Substitutions in an antibody Fv against a Lysobacter addiction module protein

The target was an addiction module protein from Lysobacter, possibly a single domain of it: MSYFNTLPNAADPHLLTAIIRTAKEECEHATWEELEPVLAEAWEDLRGADEPSWDLVVDEIQQASLATARNEPN

The starting Fv, numbered sequentially along each chain (H: heavy, L: light, target residues unprefixed), was: VH: QVQLVQSGAELKKPGASVKLSCKASGYTFTNDYISWVKQATGQGLEWIGEIFLRIDYAYYNEKFKGRATLTADKSTSTAYMELRSLRSEDSAVYFCARREIPETASIWGTGTTVTVSS VL: DIQMTQSPSSLSASVGDRVTITCKASDHLGNKLAWYQQKPGQAPRLLISGASDLHTGVPSRFSGSGTGKDYTLTISSLQPEDFATYYCQQTGQLPKTFGGGTKVEIK

Co-folded model of the target and the binder:
């Protein structure tokens, strides 16, 4: 088995979008510490076996959830 | 007491649509998954799909994708399944079931019978 | 899709018998497997989650075991109320597929 045969595929864009949307909405009223375990559990339950685990996407999700007005064009 | 109350039996003609309801009582409809399961008479269980209410995310068995739509109304604690373009093969009992995070599906509705005949 | 092959499809047993039902998955499940009991005219009832975790209120004569692709439900001493159909379900990948069922009948 080659190393490349064991690497996860890209994240499902539909699930990623739903998680980021939820994180943006809920971080207005909850800390990331409170929210992350719920999102992580949902991610692990809903992702495909070949798709990235939470540890591999959490920084991207957190960054995207904080980037609403500050980093978006327009 | 935690319960899932399902809507009453449906008699439909081929080509019609049906929208089944599944109302939760006795708990808050927030971190729940509501699963939908088909059982034709004398047959096994077939997973249709599931909706996670916290993130408003539905996902489906490919067999039903394009004909089934899962939705929910958090304000009434009610989940819905619409099945379109009904065929005689869609005659079955349809169950809803609740699971929360983690993966425990412990509460089931009593089922809604759908009969599709000409 | 993960195929779940459940065996046997039916069996006859007497009260007090030890009953063993198996499910074989076409891929590894990581213990994401549930067992359900269903009696005629009723909804399924959860017995076991996570391959081996007995659900609250389920009698201890029920047990689950297995890893990887091979999983087993055991009833250590069959009781009259245990005559039912049993289903496994994998919950590790989409779609969350059921096994074909095992009908346990009175001998």
């Amino acid at each position: 088995m080659s190393y490349f045969n064991t690497l996860p595929n890209a994240a499902d864009p539909h699930l990623l979008t739903a998680i980021i949307r939820t994180a943006k909405e809920e971080c207005e009223h909850a800390t990331w510490e409170e929210l992350e375990p719920v999102l992580a559990e949902a991610w692990e339950d809903l992702r495909g076996a070949d798709e990235p685990s939470w540890d591999l996407v959490v920084d991207e999700i957190q960054q995207a959830s904080l980037a609403t007005a500050r980093n978006e064009p327009n | 007491q935690v319960q899932l109350v399902q809507s009453g039996a449906e008699l439909k003609k081929p080509g019609a649509s049906v929208k089944l309801s599944c109302k939760a009582s006795g708990y808050t409809f927030t971190n729940d998954y509501i699963s939908w399961v088909k059982q034709a008479t004398g047959q096994g269980l077939e997973w249709i799909g599931e909706i996670f209410l916290r993130i408003d995310y539905a996902y489906y068995n490919e067999k039903f994708k394009g004909r089934a739509t899962l939705t929910a109304d958090k304000s009434t604690s009610t989940a819905y399944m619409e099945l379109r373009s009904l065929r005689s093969e869609d005659s079955a009992v349809y169950f809803c079931a609740r699971r929360e995070i983690p993966e425990t599906a412990s509460i089931w509705g009593t089922g809604t019978t759908v009969t599709v005949s000409s | 899709d993960i195929q779940m092959t459940q065996s046997p499809s039916s069996l006859s047993a007497s009260v007090g018998d030890r009953v063993t039902i198996t499910c074989k998955a076409s891929d590894h499940l990581g213990n994401k497997l549930a067992w359900y009991q269903q009696k005629p005219g009723q909804a399924p009832r959860l017995l076991i989650s996570g391959a081996s975790d007995l659900h609250t209120g389920v009698p201890s004569r029920f047990s689950g075991s297995g890893t990887g692709k091979d999983y087993t439900l055991t009833i250590s001493s069959l009781q009259p109320e245990d005559f039912a159909t049993y289903y496994c379900q994998q919950t590790g990948q989409l779609p969350k597929t059921f096994g074909g069922g095992t009908k346990v009948e009175i001998k």

Every structure and every effect on binding described here was computed, not measured.

The first design made H:N31T in CDR-H1, where the asparagine only grazed V38. Put simply, the substitution was predicted to make the Fv stick less tightly, and the starting sequence remained the parent. No reliable pose emerged, and so faint an original contact did not explain the loss.

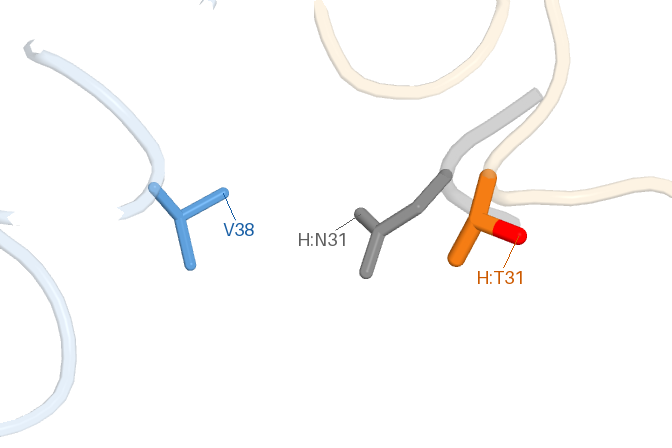
H:N31T beside V38, with the old side chain in gray, the new one in orange and the target in blue. Only one of the repeated predictions is pictured each time, with dashes for its possible hydrogen bonds; the text goes by what most predictions agree on, which may be fewer bonds.

Next came H:Y33F with H:R99Q. The tyrosine had hydrogen-bonded to D45 and rested against L46, while the CDR-H3 arginine formed a salt bridge with D45. The prediction for the pair: a worse binder, which was not kept. It could not be placed with confidence. Removing both a hydroxyl and a positive charge probably left the D45 carboxylate poorly partnered, though their shares could not be separated.

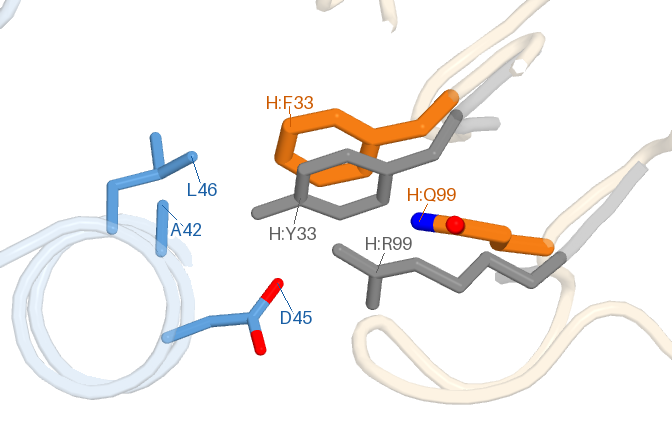
H:Y33F and H:R99Q laid onto the parent's pose, with A42, D45 and L46.

In CDR-L3, L:L94R replaced a leucine that just reached L46. With the arginine in place, the modelled Fv engaged the target far better, and this design became the parent. L:R94 formed a salt bridge with D45, hydrogen-bonded to its backbone and packed against L46. H:Y33 and H:I101 also closed onto D45, while H:Y59 left L46. Arginine probably suited the spot because its aliphatic stem could lie along L46 while its charged tip reached the neighbouring acid.

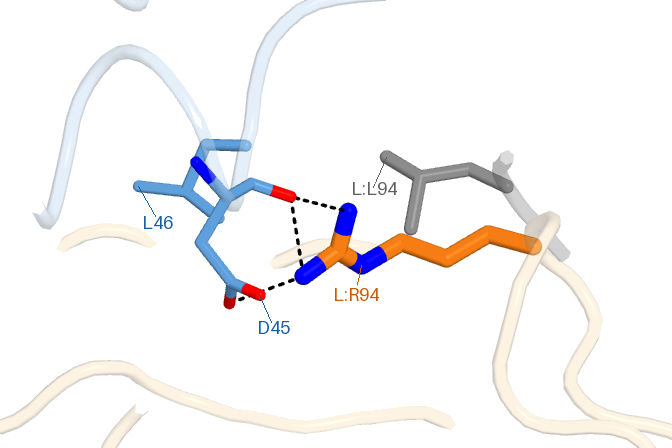
L:L94R with D45 and L46.

H:R54Y and H:Y57K changed CDR-H2. The arginine had paired with E26 and leaned on V38; the tyrosine had hydrogen-bonded to D12 and lain against H14, L15, A18 and L46. What this variant did to predicted binding was reduce it sharply, and it was dropped. There was no dependable pose, but lysine seemed a poor substitute for a ring on that largely nonpolar patch. Neither substitution was tested alone.

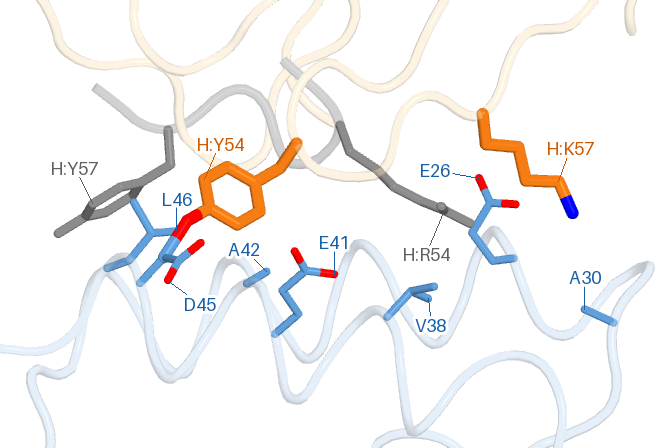
H:R54Y and H:Y57K with E26, V38, E41, A42, D45 and L46.

Another design combined H:Y33G with H:Y57D, replacing the tyrosine on D45 and L46 and the one spanning D12, H14, L15, A18 and L46. In short, the Fv was expected to hold the target much less tightly, so the parent stayed. The complex was left uncertain. Losing both rings presumably stripped away packing, and the new aspartate may have been repelled by D12.

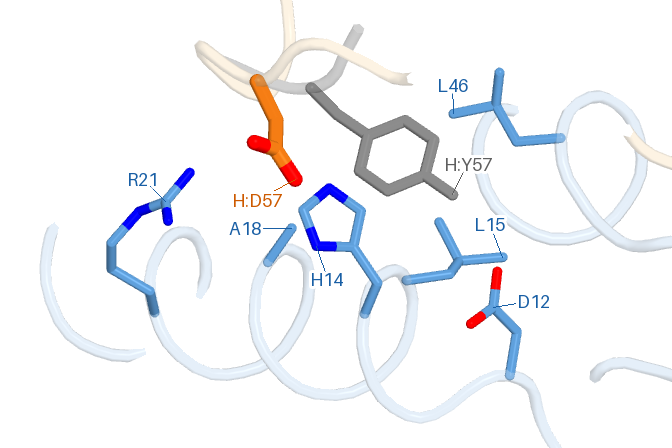
H:Y57D with D12, H14, L15, A18, R21 and L46.

H:Y33K then changed only the tyrosine that hydrogen-bonded to D45 and packed against D45 and L46. The computed result: no real change in binding, and no change of parent. The lysine gave up the packing and made a salt bridge with D45. The ring was evidently dispensable here, with the charge pair perhaps making up for whatever it had supplied.

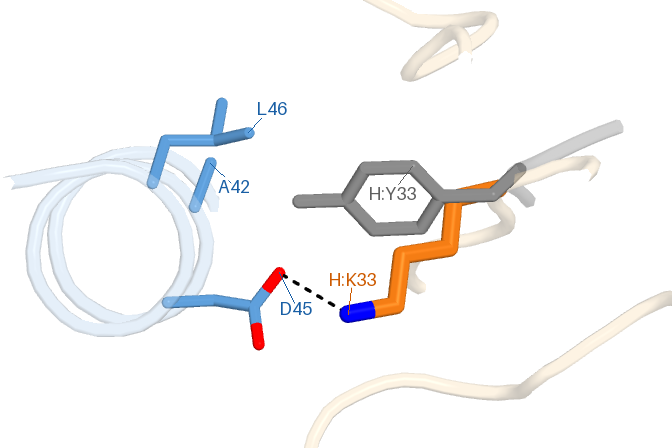
H:Y33K with A42, D45 and L46.

H:R54N with H:Y57L returned to the arginine on E26 and V38 and the tyrosine on the patch around L15. With these in place, predicted engagement was far worse than the parent's, and both were discarded. No trustworthy pose was found. Asparagine would lack the arginine's reach and charge, and leucine, though hydrophobic, would lack the tyrosine's broad face; either could have mattered.

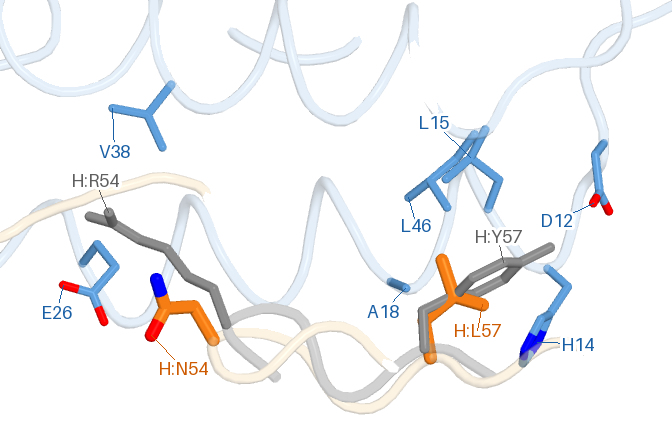
H:R54N and H:Y57L with D12, H14, L15, A18, E26, V38 and L46.

H:R54M replaced the same arginine, together with H:I101L at a CDR-H3 residue that had lain against E41, A42 and D45. Their effect on modelled binding was to reduce it, and the parent stood. The methionine touched T22 and V38, leaving E26 to pair with framework H:K74. The leucine kept E41 and D45 but lost A42, and H:E50 came close to the like-charged D45. The new packing may have been too little to repay what was given up, but neither substitution could be singled out.

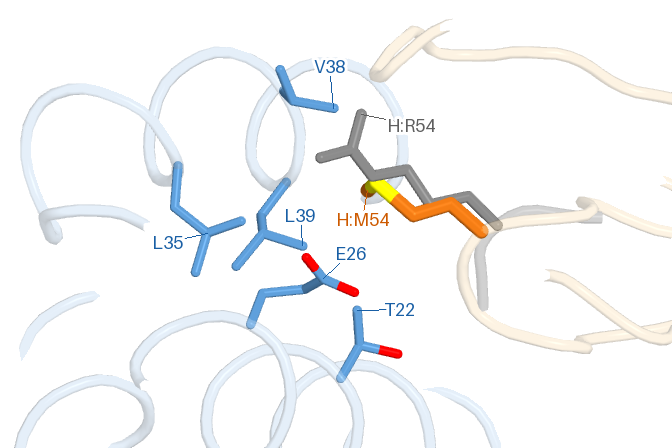
H:R54M with T22, E26, L35, V38 and L39.

H:R99G and L:R94I together replaced the arginines salt-bridged to D45, of which L:R94 also held the D45 backbone and touched L46. Simply put, the pair was predicted to loosen binding greatly, and it was set aside. Although no pose was secure, the likeliest reading was that D45 needed positive charge nearby. Glycine may also have made CDR-H3 more flexible.

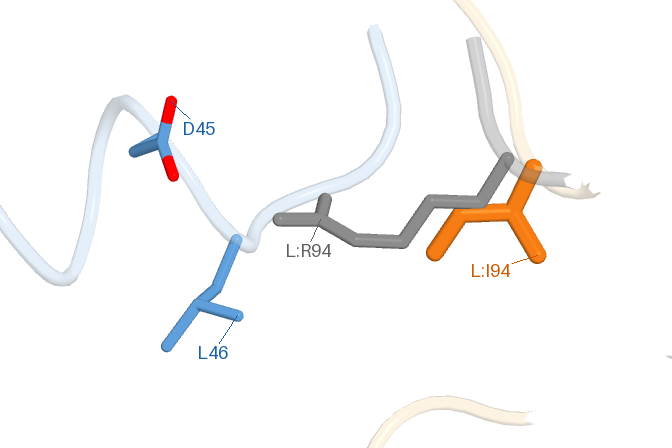
L:R94I laid onto the parent's pose, with D45 and L46.

H:I55L was paired with H:Y57Q. The isoleucine had packed against I19 and T22, with a backbone hydrogen bond to R21, and the tyrosine had covered the adjoining patch around L15 and A18. The modelled verdict: a worse binder, not carried forward. The Fv took a different pose, with H:L55 on E26 and V38 and H:Q57 just brushing E26. The original pair therefore seemed to help set the loop's position on the target.

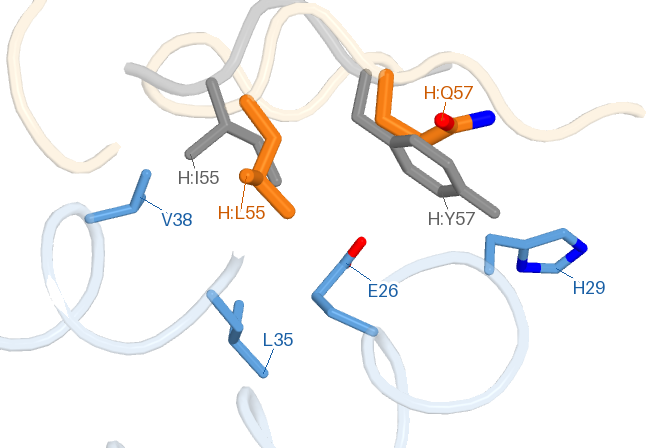
H:I55L and H:Y57Q, with the parent laid onto the new pose, near target residues E26, H29, L35 and V38.

H:N31L replaced an asparagine that, in this parent, lightly touched V38 and E41. With leucine there, the target was expected to be engaged far less well, and the asparagine stayed. The leucine did pack against V38 and L39, and H:K74 found E25, but H:Y33 and H:I101 lost their packing against D45 and L:R94 came off L46. The local gain apparently cost the fit elsewhere. Since threonine had also fared worse, the asparagine's particular shape and polarity may have mattered.

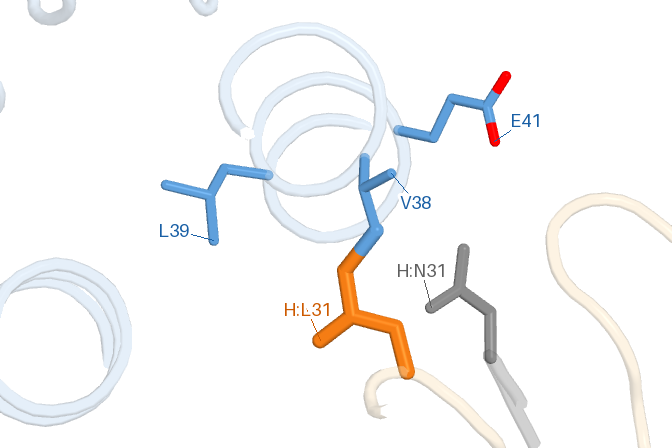
H:N31L with V38, L39 and E41.

H:Y33I and H:P102N replaced the tyrosine on D45 and L46 and a CDR-H3 proline that skimmed E41. What the pair did to predicted binding was improve it, and this design became the parent. H:I33 only grazed D45 and L46, as H:N102 did E41 and D45. L:R94 exchanged its bonds to D45 for a hydrogen bond to the L46 backbone, and H:R54 left V38. These contacts did not explain the gain, which could not be assigned to either substitution.

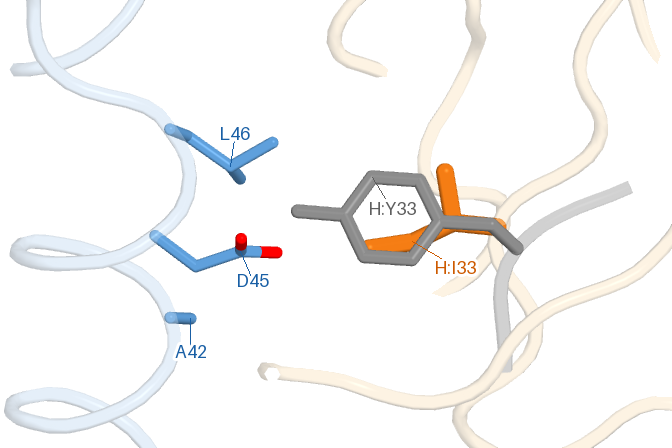
H:Y33I with A42, D45 and L46.

H:R99E reversed the charge of the arginine still salt-bridged to D45. In plain terms, the modelled Fv stuck less tightly, and the arginine was retained. The glutamate found no steady partner on the target, L:R94 lost L46 and H:I55 lost A18, although H:F52 and H:R54 gained some packing. Turning an attraction to D45 into a repulsion was the probable cause.

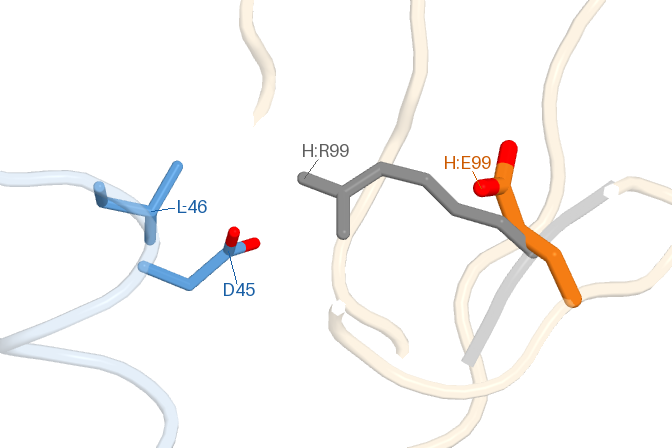
H:R99E with D45 and L46.

H:F52Q came with L:R94N. The phenylalanine had sat on A42 and L46, and the arginine had packed against L46 and bonded to its backbone. The prediction: a far worse binder, leaving the parent unchanged. The glutamine kept L46 but lost A42, and the asparagine kept only the backbone bond. H:E50 approached D45, while H:Y59 and L:Q93 picked up G48 and A49, respectively. Thinner nonpolar cover over A42 and L46 plausibly hurt, through either substitution or both.

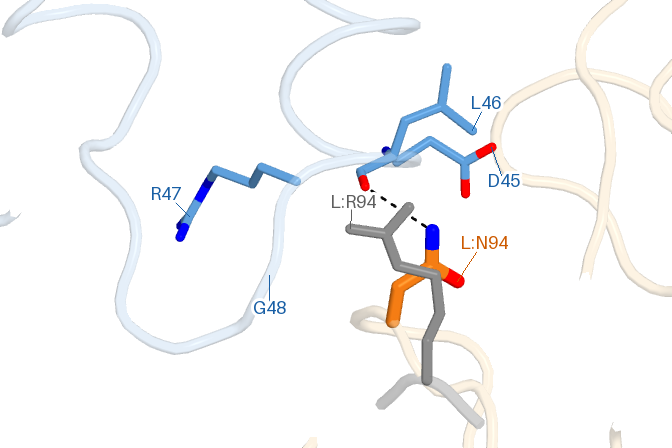
L:R94N with D45, L46, R47 and G48.

H:Y57R changed only the tyrosine that hydrogen-bonded to D12 and lay against H14, L15 and L46. With arginine there, the target was predicted to be engaged far worse than by the parent, and the tyrosine stayed. The Fv could not be placed reliably, but a flexible, charged side chain probably suited this largely nonpolar patch less well than a flat ring.

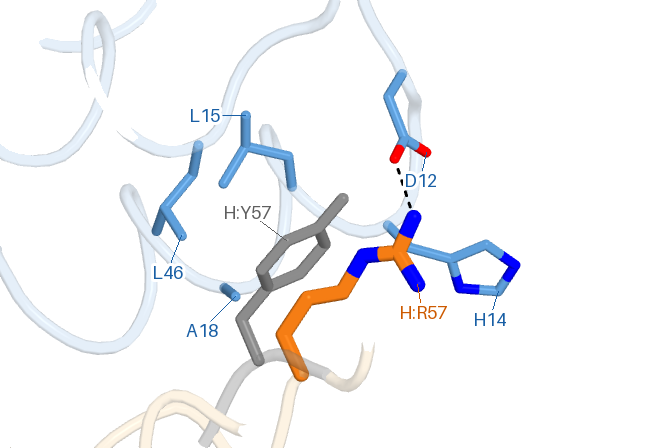
H:Y57R with D12, H14, L15, A18 and L46.

H:R54F and H:I101P replaced the arginine paired with E26 and the isoleucine on E41, A42 and D45. Their effect on computed binding was to improve it, and the pair was carried forward. The phenylalanine settled among T22, E26, L35, V38 and L39, while the proline kept only E41. H:N31 gained a hydrogen bond to the V38 backbone and H:F52 reached D45, although H:E50 neared that acid and L:R94 lost its bond to the L46 backbone. The ring probably filled a mostly hydrophobic hollow more fully than arginine or methionine had, but proline may also have helped by stiffening CDR-H3. The earlier H:R54Y had been no clean test of a ring, since it came with H:Y57K.

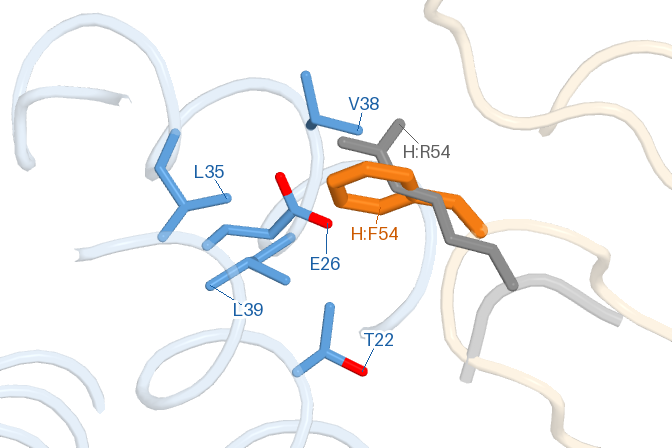
H:R54F with T22, E26, L35, V38 and L39.

H:Y57F removed the hydroxyl from the tyrosine on H14, L15, A18 and L46, while L:Q93D replaced a CDR-L3 glutamine with no lasting target contact. Put simply, the Fv was predicted to stick about as before, and the parent was kept. The phenylalanine covered the same residues, the aspartate found no partner, and H:N102 settled against D45. The ring at H:57 thus seemed to matter more than its hydroxyl.

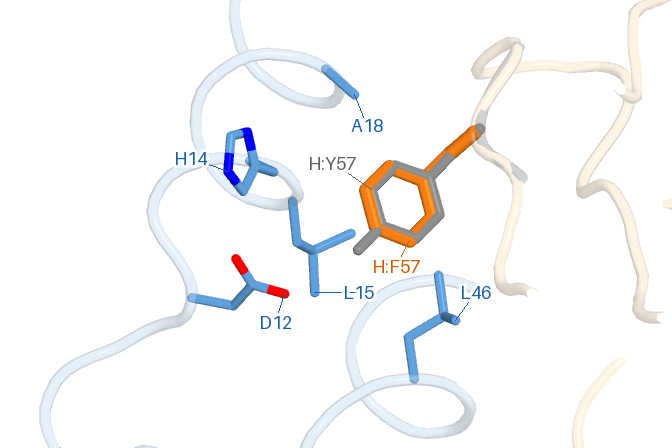
H:Y57F with D12, H14, L15, A18 and L46.

The best design overall, predicted to bind far better than the start, carried H:Y33I, H:R54F, H:I101P, H:P102N and L:L94R: VH: QVQLVQSGAELKKPGASVKLSCKASGYTFTNDIISWVKQATGQGLEWIGEIFLFIDYAYYNEKFKGRATLTADKSTSTAYMELRSLRSEDSAVYFCARREPNETASIWGTGTTVTVSS VL: DIQMTQSPSSLSASVGDRVTITCKASDHLGNKLAWYQQKPGQAPRLLISGASDLHTGVPSRFSGSGTGKDYTLTISSLQPEDFATYYCQQTGQRPKTFGGGTKVEIK

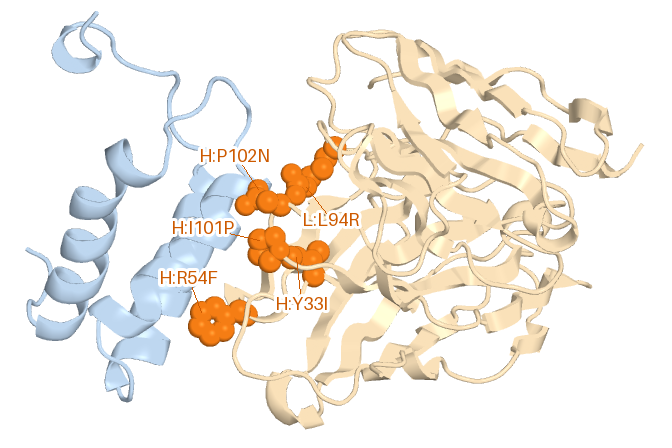
The final complex, with the target in pale blue, the Fv in pale orange and the side chains that differ from the start as orange spheres.

Against this target, the predictions favored positive charge around D45 and broad nonpolar side chains on the neighbouring helical surfaces. Arginines at H:99 and L:94 held D45, with L:L94R giving the only gain traceable to a single substitution. CDR-H2 supplied most of the packing: H:F52 over A42 and L46, H:F54 toward L35, V38 and L39, H:I55 on I19 and T22, and an aromatic ring at H:57 over L15 and A18. Asparagine was preferred at H:31, beside V38, whereas H:33 tolerated lysine or, alongside H:P102N, isoleucine. The predictions disfavored threonine or leucine at H:31, an acid at H:99, and every design that removed the ring at H:52 or H:57 or the arginine at H:99 or L:94, though most of those carried a second substitution.